Mutating an antibody Fv against a carrier domain-containing protein

The target is a carrier domain-containing protein, or one domain of it: MTNEEKIAILEEMLELENGTLSEATELLAIEEYDSMAKLSLIVTSDEEFGKKLSGEQIRTFKTVGDILSFWG

The starting Fv, with VH and VL each numbered sequentially: VH: EVQLVQSGAEVKKPGESLKISCKGSGYSLTLDTIGWVRQMPGKGLEWMGIINIEVSLIRYSPSFQGQVTISADKSITTAYLQWSSLKASDTAMYYCARRSEESKIWGGYWGQGTLVTVSS VL: DIVMTQTPLSSPVTLGQPASISCRSSQSLTNKVGIRYLSWLQQRPGQPPRLLIYKASNRASGVPDRFSGSGAGTDFTLKISRVEAEDVGVYYCMQSFTILRTFGGGTKVEIK

The predicted pose of the binder on its target:
Amino acid sequence: MTNEEKIAILEEMLELENGTLSEATELLAIEEYDSMAKLSLIVTSDEEFGKKLSGEQIRTFKTVGDILSFWG
Amino acid sequence: EVQLVQSGAEVKKPGESLKISCKGSGYSLTLDTIGWVRQMPGKGLEWMGIINIEVSLIRYSPSFQGQVTISADKSITTAYLQWSSLKASDTAMYYCARRSEESKIWGGYWGQGTLVTVSS
Amino acid sequence: DIVMTQTPLSSPVTLGQPASISCRSSQSLTNKVGIRYLSWLQQRPGQPPRLLIYKASNRASGVPDRFSGSGAGTDFTLKISRVEAEDVGVYYCMQSFTILRTFGGGTKVEIK
Repeated sequence: MTNEEKIAILEEMLELENGTLSEATELLAIEEYDSMAKLSLIVTSDEEFGKKLSGEQIRTFKTVGDILSFWG
Repeated sequence: EVQLVQSGAEVKKPGESLKISCKGSGYSLTLDTIGWVRQMPGKGLEWMGIINIEVSLIRYSPSFQGQVTISADKSITTAYLQWSSLKASDTAMYYCARRSEESKIWGGYWGQGTLVTVSS
Repeated sequence: DIVMTQTPLSSPVTLGQPASISCRSSQSLTNKVGIRYLSWLQQRPGQPPRLLIYKASNRASGVPDRFSGSGAGTDFTLKISRVEAEDVGVYYCMQSFTILRTFGGGTKVEIK
């Protein structure tokens, strides 16, 4: 799965328009990235990428690129 | 396969409190997300809410927000569903659910259910 | 919330005849990379629900090949090619597109 496809999944999860996010986008700048989005991220990471996401790992993410790197 | 084991059936009166549990059997459940589902007698399935046990992040369905409390104890890999004051209309079967290990679909694996009966 | 509408509500069938259950969603369940987020659950009398079909058409382990799922977008179908006595129960579609899943209202399959 390409980084473009991963970004599309993330945009869909956050209910953002296609092309809104890039790898450099800071998560703090994303209004939609709240507690509920983090729960969605945990579930999506497991279901789509087979990656069990811990609370410590979520706290380390600063950019969209950090999420994409975690998904591999 | 990790099993979900729910606490036993309950018979209660209106106004009483209740806390029911859903426990994973084994150590691999630490990062799990657990959902609670209500099935009223003769009715369909309704998601009540979900919790990730490790971080205690919770999302309620709107119709259940403020009606129940979902919580977890990470140290024993257990999720809880709690009422402070039961009503007769809370009579239902309550299921916990998690991901199916095979399909990875969240909501694909279910506990045995806890029957809660609330009557005078 | 994504509304899931199942038809029929009840499906009485003669043993060995086919059954077909329809599920329609209020929005597309196909994501931008083509994954179809529709599951089918079976609830036999007195039992918890169990997963039959995931991602629209994949049978879960141990599910007989007489069960098949199809569809895309907003319209999905579960077919049982030859209904057997152990197939009696209620069938639910479930969307997994959003974190809070939603269910169809259920279809009761029974032997007439």

Every structure and every effect on binding here is a computer prediction, with nothing measured at the bench.

1. What happens when VL K32R trades one positive side chain for another? The modelled interface improves greatly, and this variant becomes the template, the design that further mutations build on. VL Lys32 simply rests against target Ala8. The arginine lies against target Glu12, forms a salt bridge and a backbone hydrogen bond with it, and also hydrogen-bonds to target Asn18 and the Leu16 backbone. Its broad guanidinium group can serve several partners at once, which probably helps in this setting.

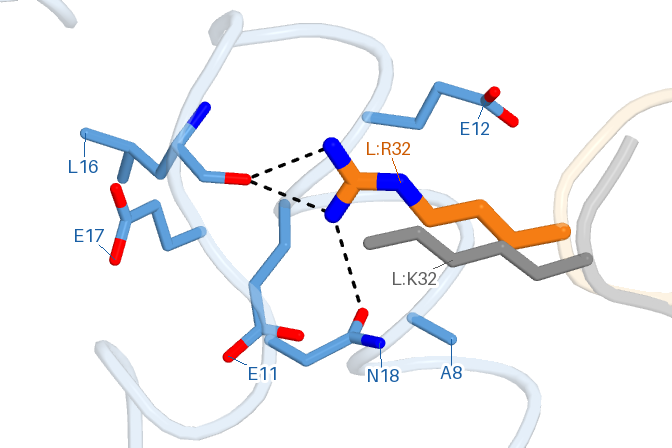
VL K32R, with the old side chain in gray, the new one in orange, and target residues including Glu12, Leu16 and Asn18 in blue. Here and below, any dashes link polar atoms that lie close in one sampled model; a bond that most other predictions lack is treated as absent in the text.

2. How does the Fv take a pair of tryptophans, VH L31W and VL I99W? It is a far poorer predicted binder, and the template stands. VH Leu31 normally touches target Lys52 and Ser54, while VL Ile99 fits against Leu39, Ser40 and Val43 on a target helix. The mutant cannot be placed reliably on the target, so its contacts are unknown. Excess bulk is a plausible cause, at either site or both.

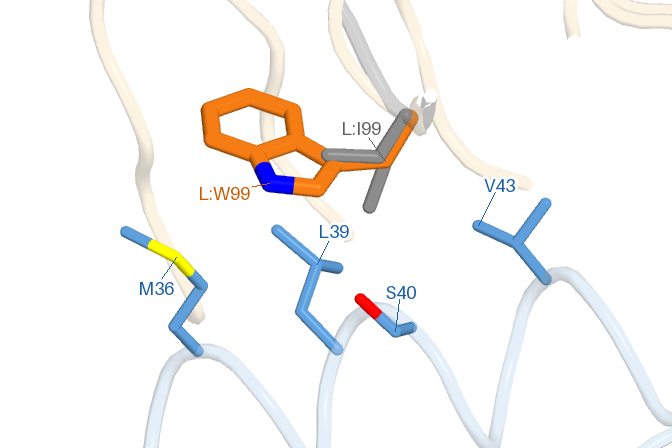
VL I99W beside target Met36, Leu39, Ser40 and Val43.

3. What does VL Y37K do in CDR-L1? It is expected to enhance affinity, and it joins the template. VL Tyr37 leans on target Glu48 and hydrogen-bonds to it, whereas the lysine makes a salt bridge to the same carboxylate. VL Lys55 gives up its own bridge to that glutamate, suggesting that position 37 is the more useful place for the positive charge.

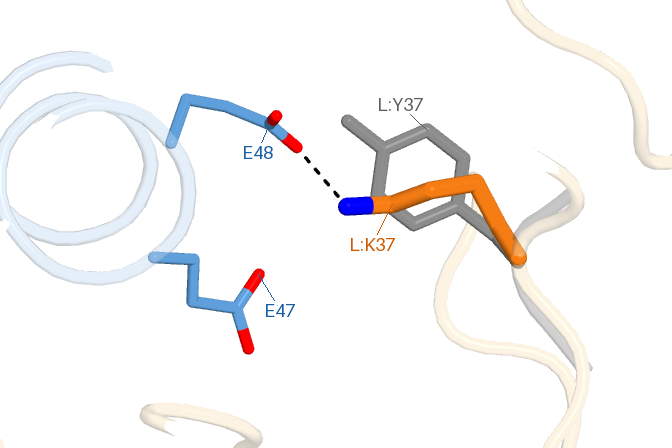
VL Y37K with target Glu47 and Glu48.

4. Where does VL R101S leave the design? The modelled interface deteriorates sharply, so the arginine stays. From CDR-L3, VL Arg101 forms a salt bridge with target Glu47, but the short, neutral serine finds no lasting partner. The Fv also shifts on the target, with VH Asn52 moving from target Ile42 to Leu39 and VH Leu31 leaving target Lys52. The charge pair appears to help set the whole binding orientation.

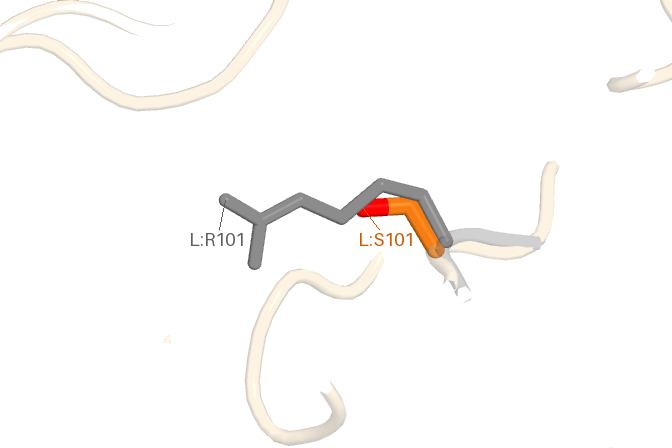
VL R101S, with the earlier binder superimposed on the new pose and no target residue near enough to draw.

5. What comes of making two leucines polar with VH L31N and VH L57D? The result is a poorer predicted binder and is set aside. VH Asn31 exchanges the leucine's packing against target Lys52 and Ser54 for a hydrogen bond to the target Leu53 backbone. In CDR-H2, VH Leu57 spans target Ser35, Lys38 and Leu39, while aspartate retains only Leu39. Lost nonpolar contact may be the cost, though neither mutation is tested alone.

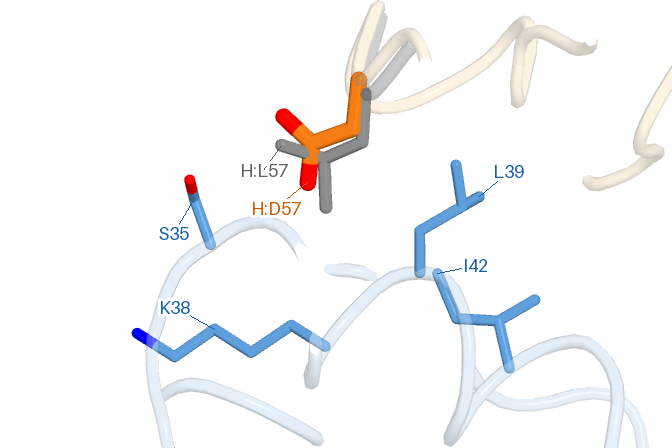
VH L57D near target Ser35, Lys38 and Leu39.

6. How do VH D32G and VH R99K fare together? They are expected to reduce affinity substantially, and neither is kept. Glycine removes an acid that sits close to target Asp46. The lysine preserves VH Arg99's salt bridge to Asp46 but no longer touches target Lys52. Elsewhere, VH Leu31 and Glu54 lose contact with target Ser54, and the hydrogen bond from VH Glu54 to target Gly55 disappears. A flexible glycine might loosen this edge of the interface, but the pair leaves the cause open.

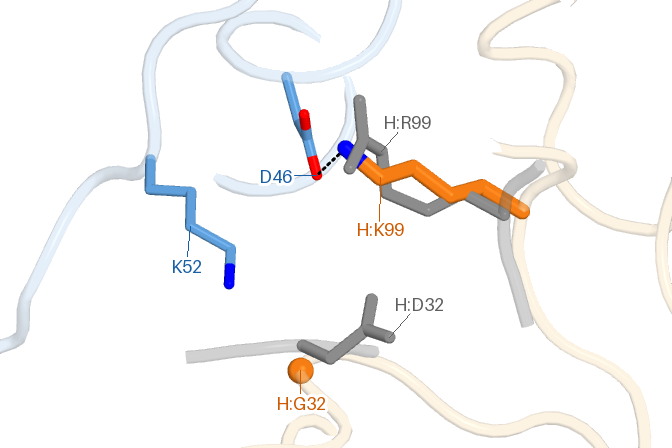
VH R99K and D32G with target Asp46 and Lys52.

7. Does a polar side chain at VH V55N make a difference? Predicted binding is about the same, and the template keeps its valine. VH Val55 only grazes target Ile42 and Gly55, and asparagine grazes just Ile42. Packing of VH Asn52 on target Ile42 and of VH Glu54 on target Ser54 is lost without an evident penalty.

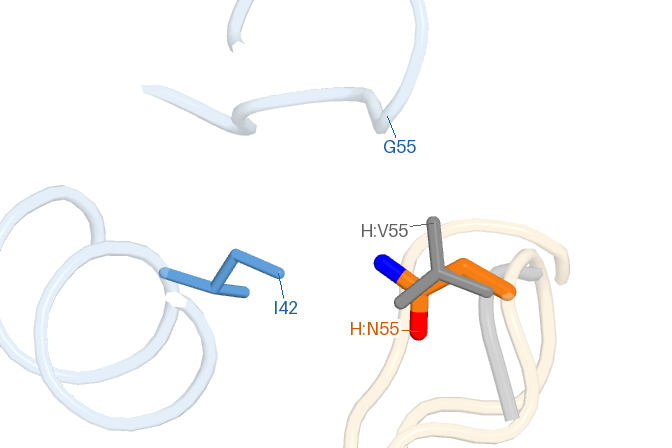
VH V55N near target Ile42 and Gly55.

8. And what about a smaller residue there, VH V55A? The modelled interface again holds level, leaving the template as it is. Alanine brushes target Ile42 and Gly55 much as valine does. With so little contact, this CDR-H2 position seems to depend little on its side chain.

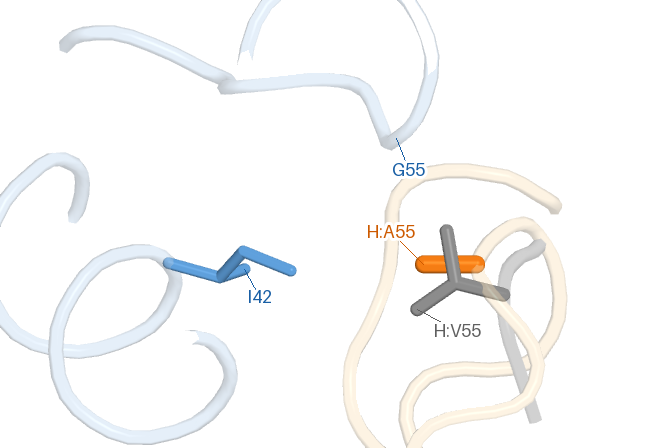
VH V55A near target Ile42 and Gly55.

9. What follows when VL R32K is paired with VL I99Y? This is a much poorer predicted binder, and both mutations are dropped. VL Lys32 touches target Ala8 and Glu12 and keeps the backbone hydrogen bond to Glu12, but lacks arginine's salt bridge and its bonds to target Leu16 and Asn18. VL Tyr99 meets target Ser40 and Val43 while losing isoleucine's contact with Leu39. Either change could contribute.

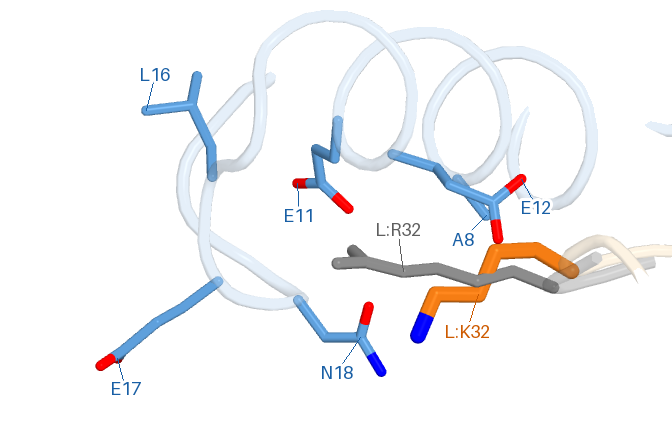
VL R32K among target Ala8, Glu12, Leu16 and Asn18.

10. What is the effect of VH S28D with VH E54Y? The modelled interface deteriorates, so the template is unchanged. VH Ser28 scarcely reaches target Lys52, and aspartate gains both packing and a salt bridge there. However, VH Glu54 lies against target Ser54 and hydrogen-bonds to the Gly55 backbone, whereas tyrosine makes no consistent contact. Losing that hold on the target may outweigh the new charge pair.

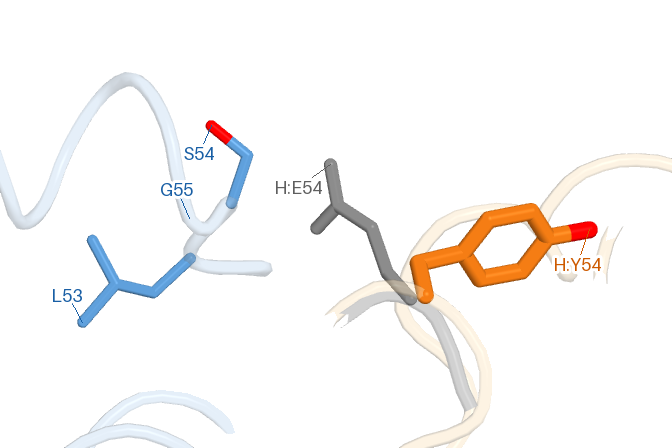
VH E54Y beside target Leu53, Ser54 and Gly55.

11. How does CDR-H2 respond to VH I58T? Expected affinity hardly moves, and the mutation is not carried forward. Isoleucine and threonine both make only glancing contact with target Met36 and Leu39, so there is probably little packing for the smaller, more polar residue to lose.

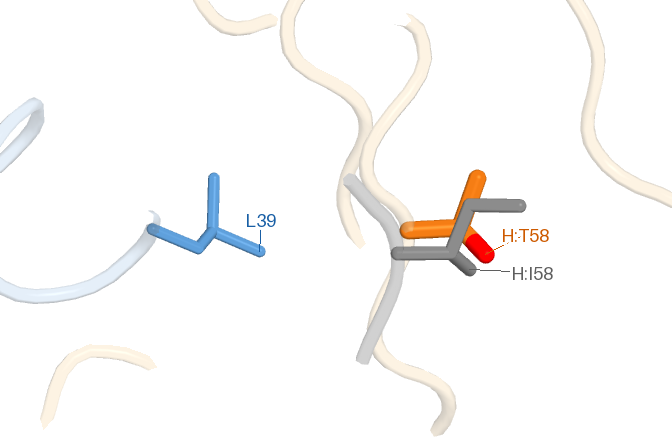
VH I58T with target Leu39.

12. What does an added negative charge, VL I35D, bring? The variant is a comparable predicted binder, and the template retains isoleucine. VL Ile35 is at the very edge of contact with target Glu48, and aspartate puts a like charge near that acid. Any repulsion seems mild, perhaps because water screens it.

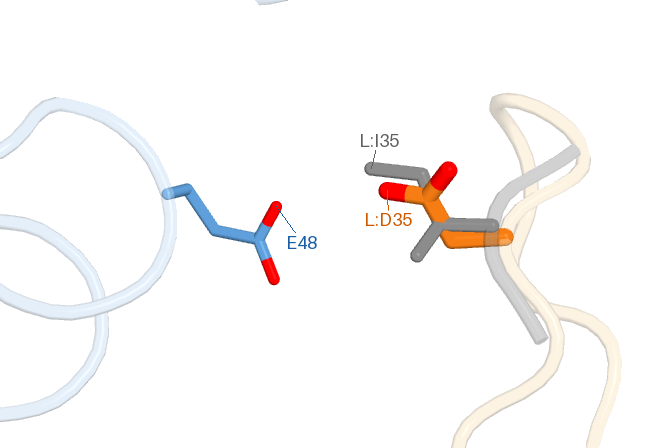
VL I35D with target Glu48.

13. What happens with the longer side chains of VH T33M and VL K37R? The pair is expected to reduce affinity greatly and is discarded. VH Thr33 contacts target Val43, and methionine extends to Leu39 and Ile42 as well. VL Arg37 keeps lysine's bridge to target Glu48 and also pairs with Glu47. Meanwhile, VH Asn52 loses target Ile42 and VH Leu57 loses target Lys38. Methionine may crowd its neighbors, but the contacts do not readily explain so large a drop.

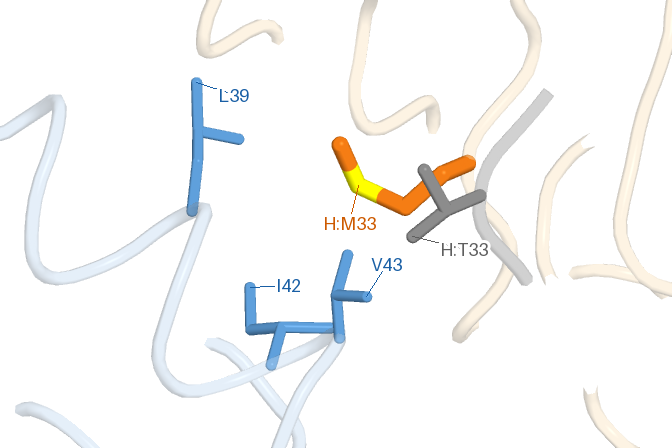
VH T33M against target Leu39, Ile42 and Val43.

14. How do VH R99P and VH W106L play out in CDR-H3? The variant is a better predicted binder, and both mutations enter the template. VH Arg99 makes a salt bridge with target Asp46 but also presses against the like-charged Lys52, and proline only skims them. VH Leu106 keeps tryptophan's backbone hydrogen bond to target Glu47, which needs no aromatic ring. Relief of repulsion or a stiffer loop could explain the gain, although the credit cannot be assigned to either mutation.

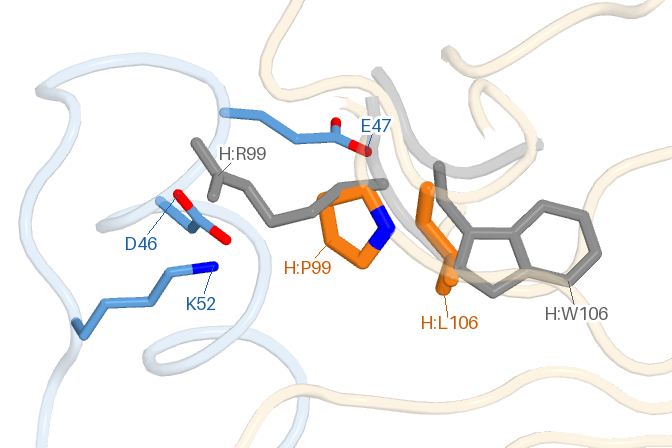
VH R99P and W106L with target Asp46, Glu47 and Lys52.

15. What does removing a charge with VH D32L do? The modelled interface is about as good as before, and aspartate stays. In the current template, VH Asp32 forms a salt bridge with target Lys52 while lying near the acidic Asp46. Leucine engages neither, and VH Thr33 slips off target Val43. Giving up an attraction and a repulsion together may roughly balance out.

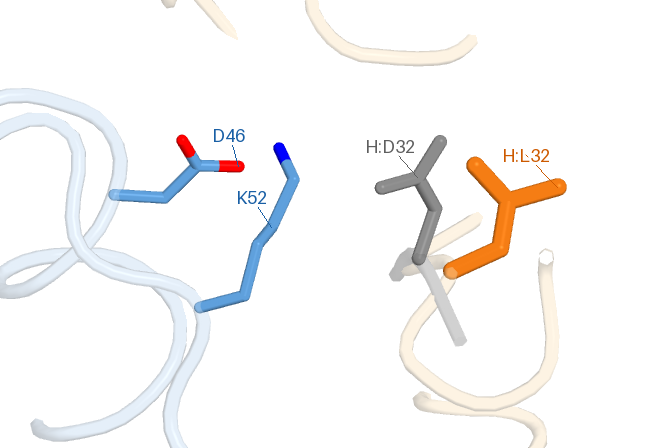
VH D32L with target Asp46 and Lys52.

16. How does VL R32K behave on its own? Predicted affinity is essentially unchanged, and the template keeps arginine. Lysine adds contact with target Ala8 and preserves the packing and backbone hydrogen bond at Glu12, but loses the salt bridge and the bond to target Leu16. The contrast with round 1 suggests that arginine's value depends on the surrounding design; here it already lacks the bond to target Asn18. The result also casts suspicion on VL I99Y in round 9, though that round uses a different template.

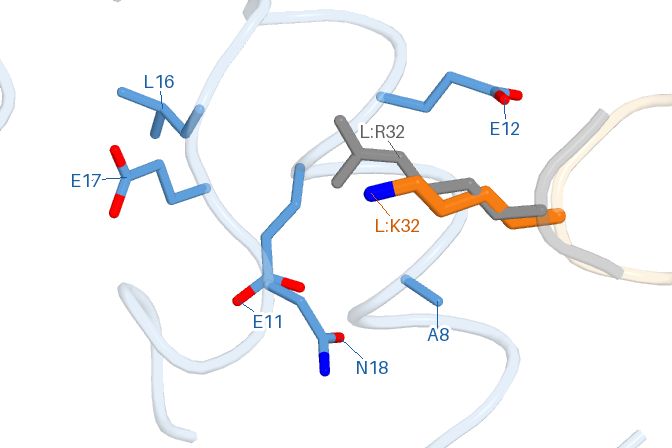
VL R32K with target Ala8, Glu12, Leu16 and Asn18.

17. What changes with the neighboring mutation VL N31L? The design is neither a better nor a poorer predicted binder, so asparagine remains. VL Asn31 lightly brushes target Glu12 and Glu48, while leucine settles against Glu12. VL Phe97 loses that glutamate, and VL Arg32 moves its salt bridge to target Glu11 and a hydrogen bond from target Leu16 to Ala8. The contacts appear to be rearranged without net benefit.

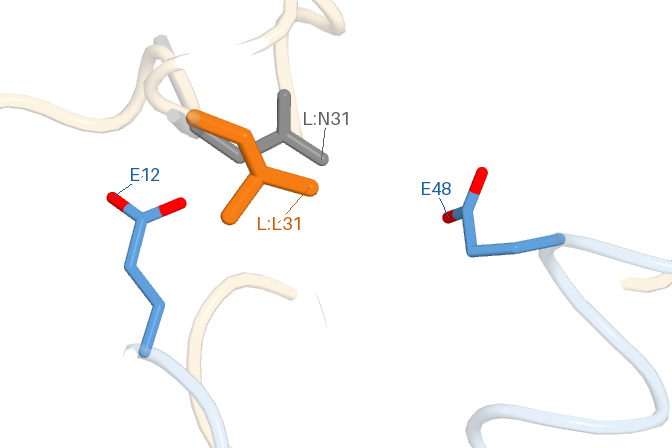
VL N31L with target Glu12 and Glu48.

18. Does trimming a carbon with VL I99V matter? Modelled binding stays about level, and isoleucine is retained. VL Ile99 touches target Ser40 and Val43 in this template, while valine reaches only Ser40. The site seems to tolerate a slightly smaller branched side chain.

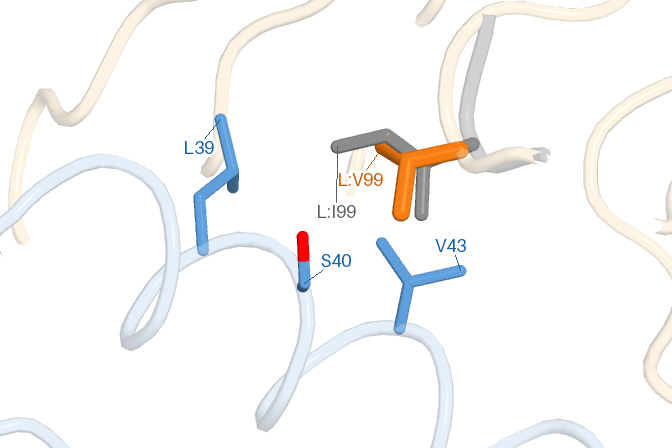
VL I99V beside target Leu39, Ser40 and Val43.

The best design overall is the template from round 14. It carries VL K32R, VL Y37K, VH R99P and VH W106L, and is a far better predicted binder than the starting Fv, with a confidently modelled interface.

Its sequence is: VH: EVQLVQSGAEVKKPGESLKISCKGSGYSLTLDTIGWVRQMPGKGLEWMGIINIEVSLIRYSPSFQGQVTISADKSITTAYLQWSSLKASDTAMYYCARPSEESKILGGYWGQGTLVTVSS VL: DIVMTQTPLSSPVTLGQPASISCRSSQSLTNRVGIRKLSWLQQRPGQPPRLLIYKASNRASGVPDRFSGSGAGTDFTLKISRVEAEDVGVYYCMQSFTILRTFGGGTKVEIK

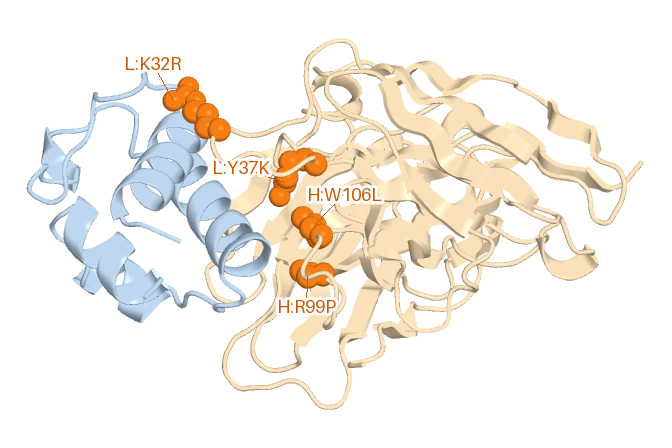
The whole final complex, with the target in pale blue, the binder in pale orange and side chains that differ from the start as orange spheres.

For this target, the predictions favor positive VL side chains facing its glutamates. VL Arg101 pairs with target Glu47, and VL Lys37 bridges both Glu47 and Glu48 in the final model. Arginine is the safer choice at VL 32, opposite target Glu12, although lysine does about as well in the final background.

Along the target helix bearing Leu39, Ile42 and Val43, the favored side chains are modest in size and largely aliphatic: VH Thr33, Ile50, Asn52 and Leu57, with isoleucine or valine at VL 99. VH Glu54 supplies a hydrogen bond to the target Gly55 backbone. In CDR-H3, near target Asp46, Glu47 and Lys52, the preferred combination is the uncharged VH Pro99 and Leu106. VH 32, 55 and 58 and VL 31 and 35 accept the single mutations tried.

The clearest thing to avoid in these predictions is losing VL Arg101. With less certainty, since they appear only in paired mutations, the predictions also disfavor aromatics at VL 99 or VH 54, methionine at VH 33, glycine at VH 32 and polar replacements for VH Leu31 and Leu57.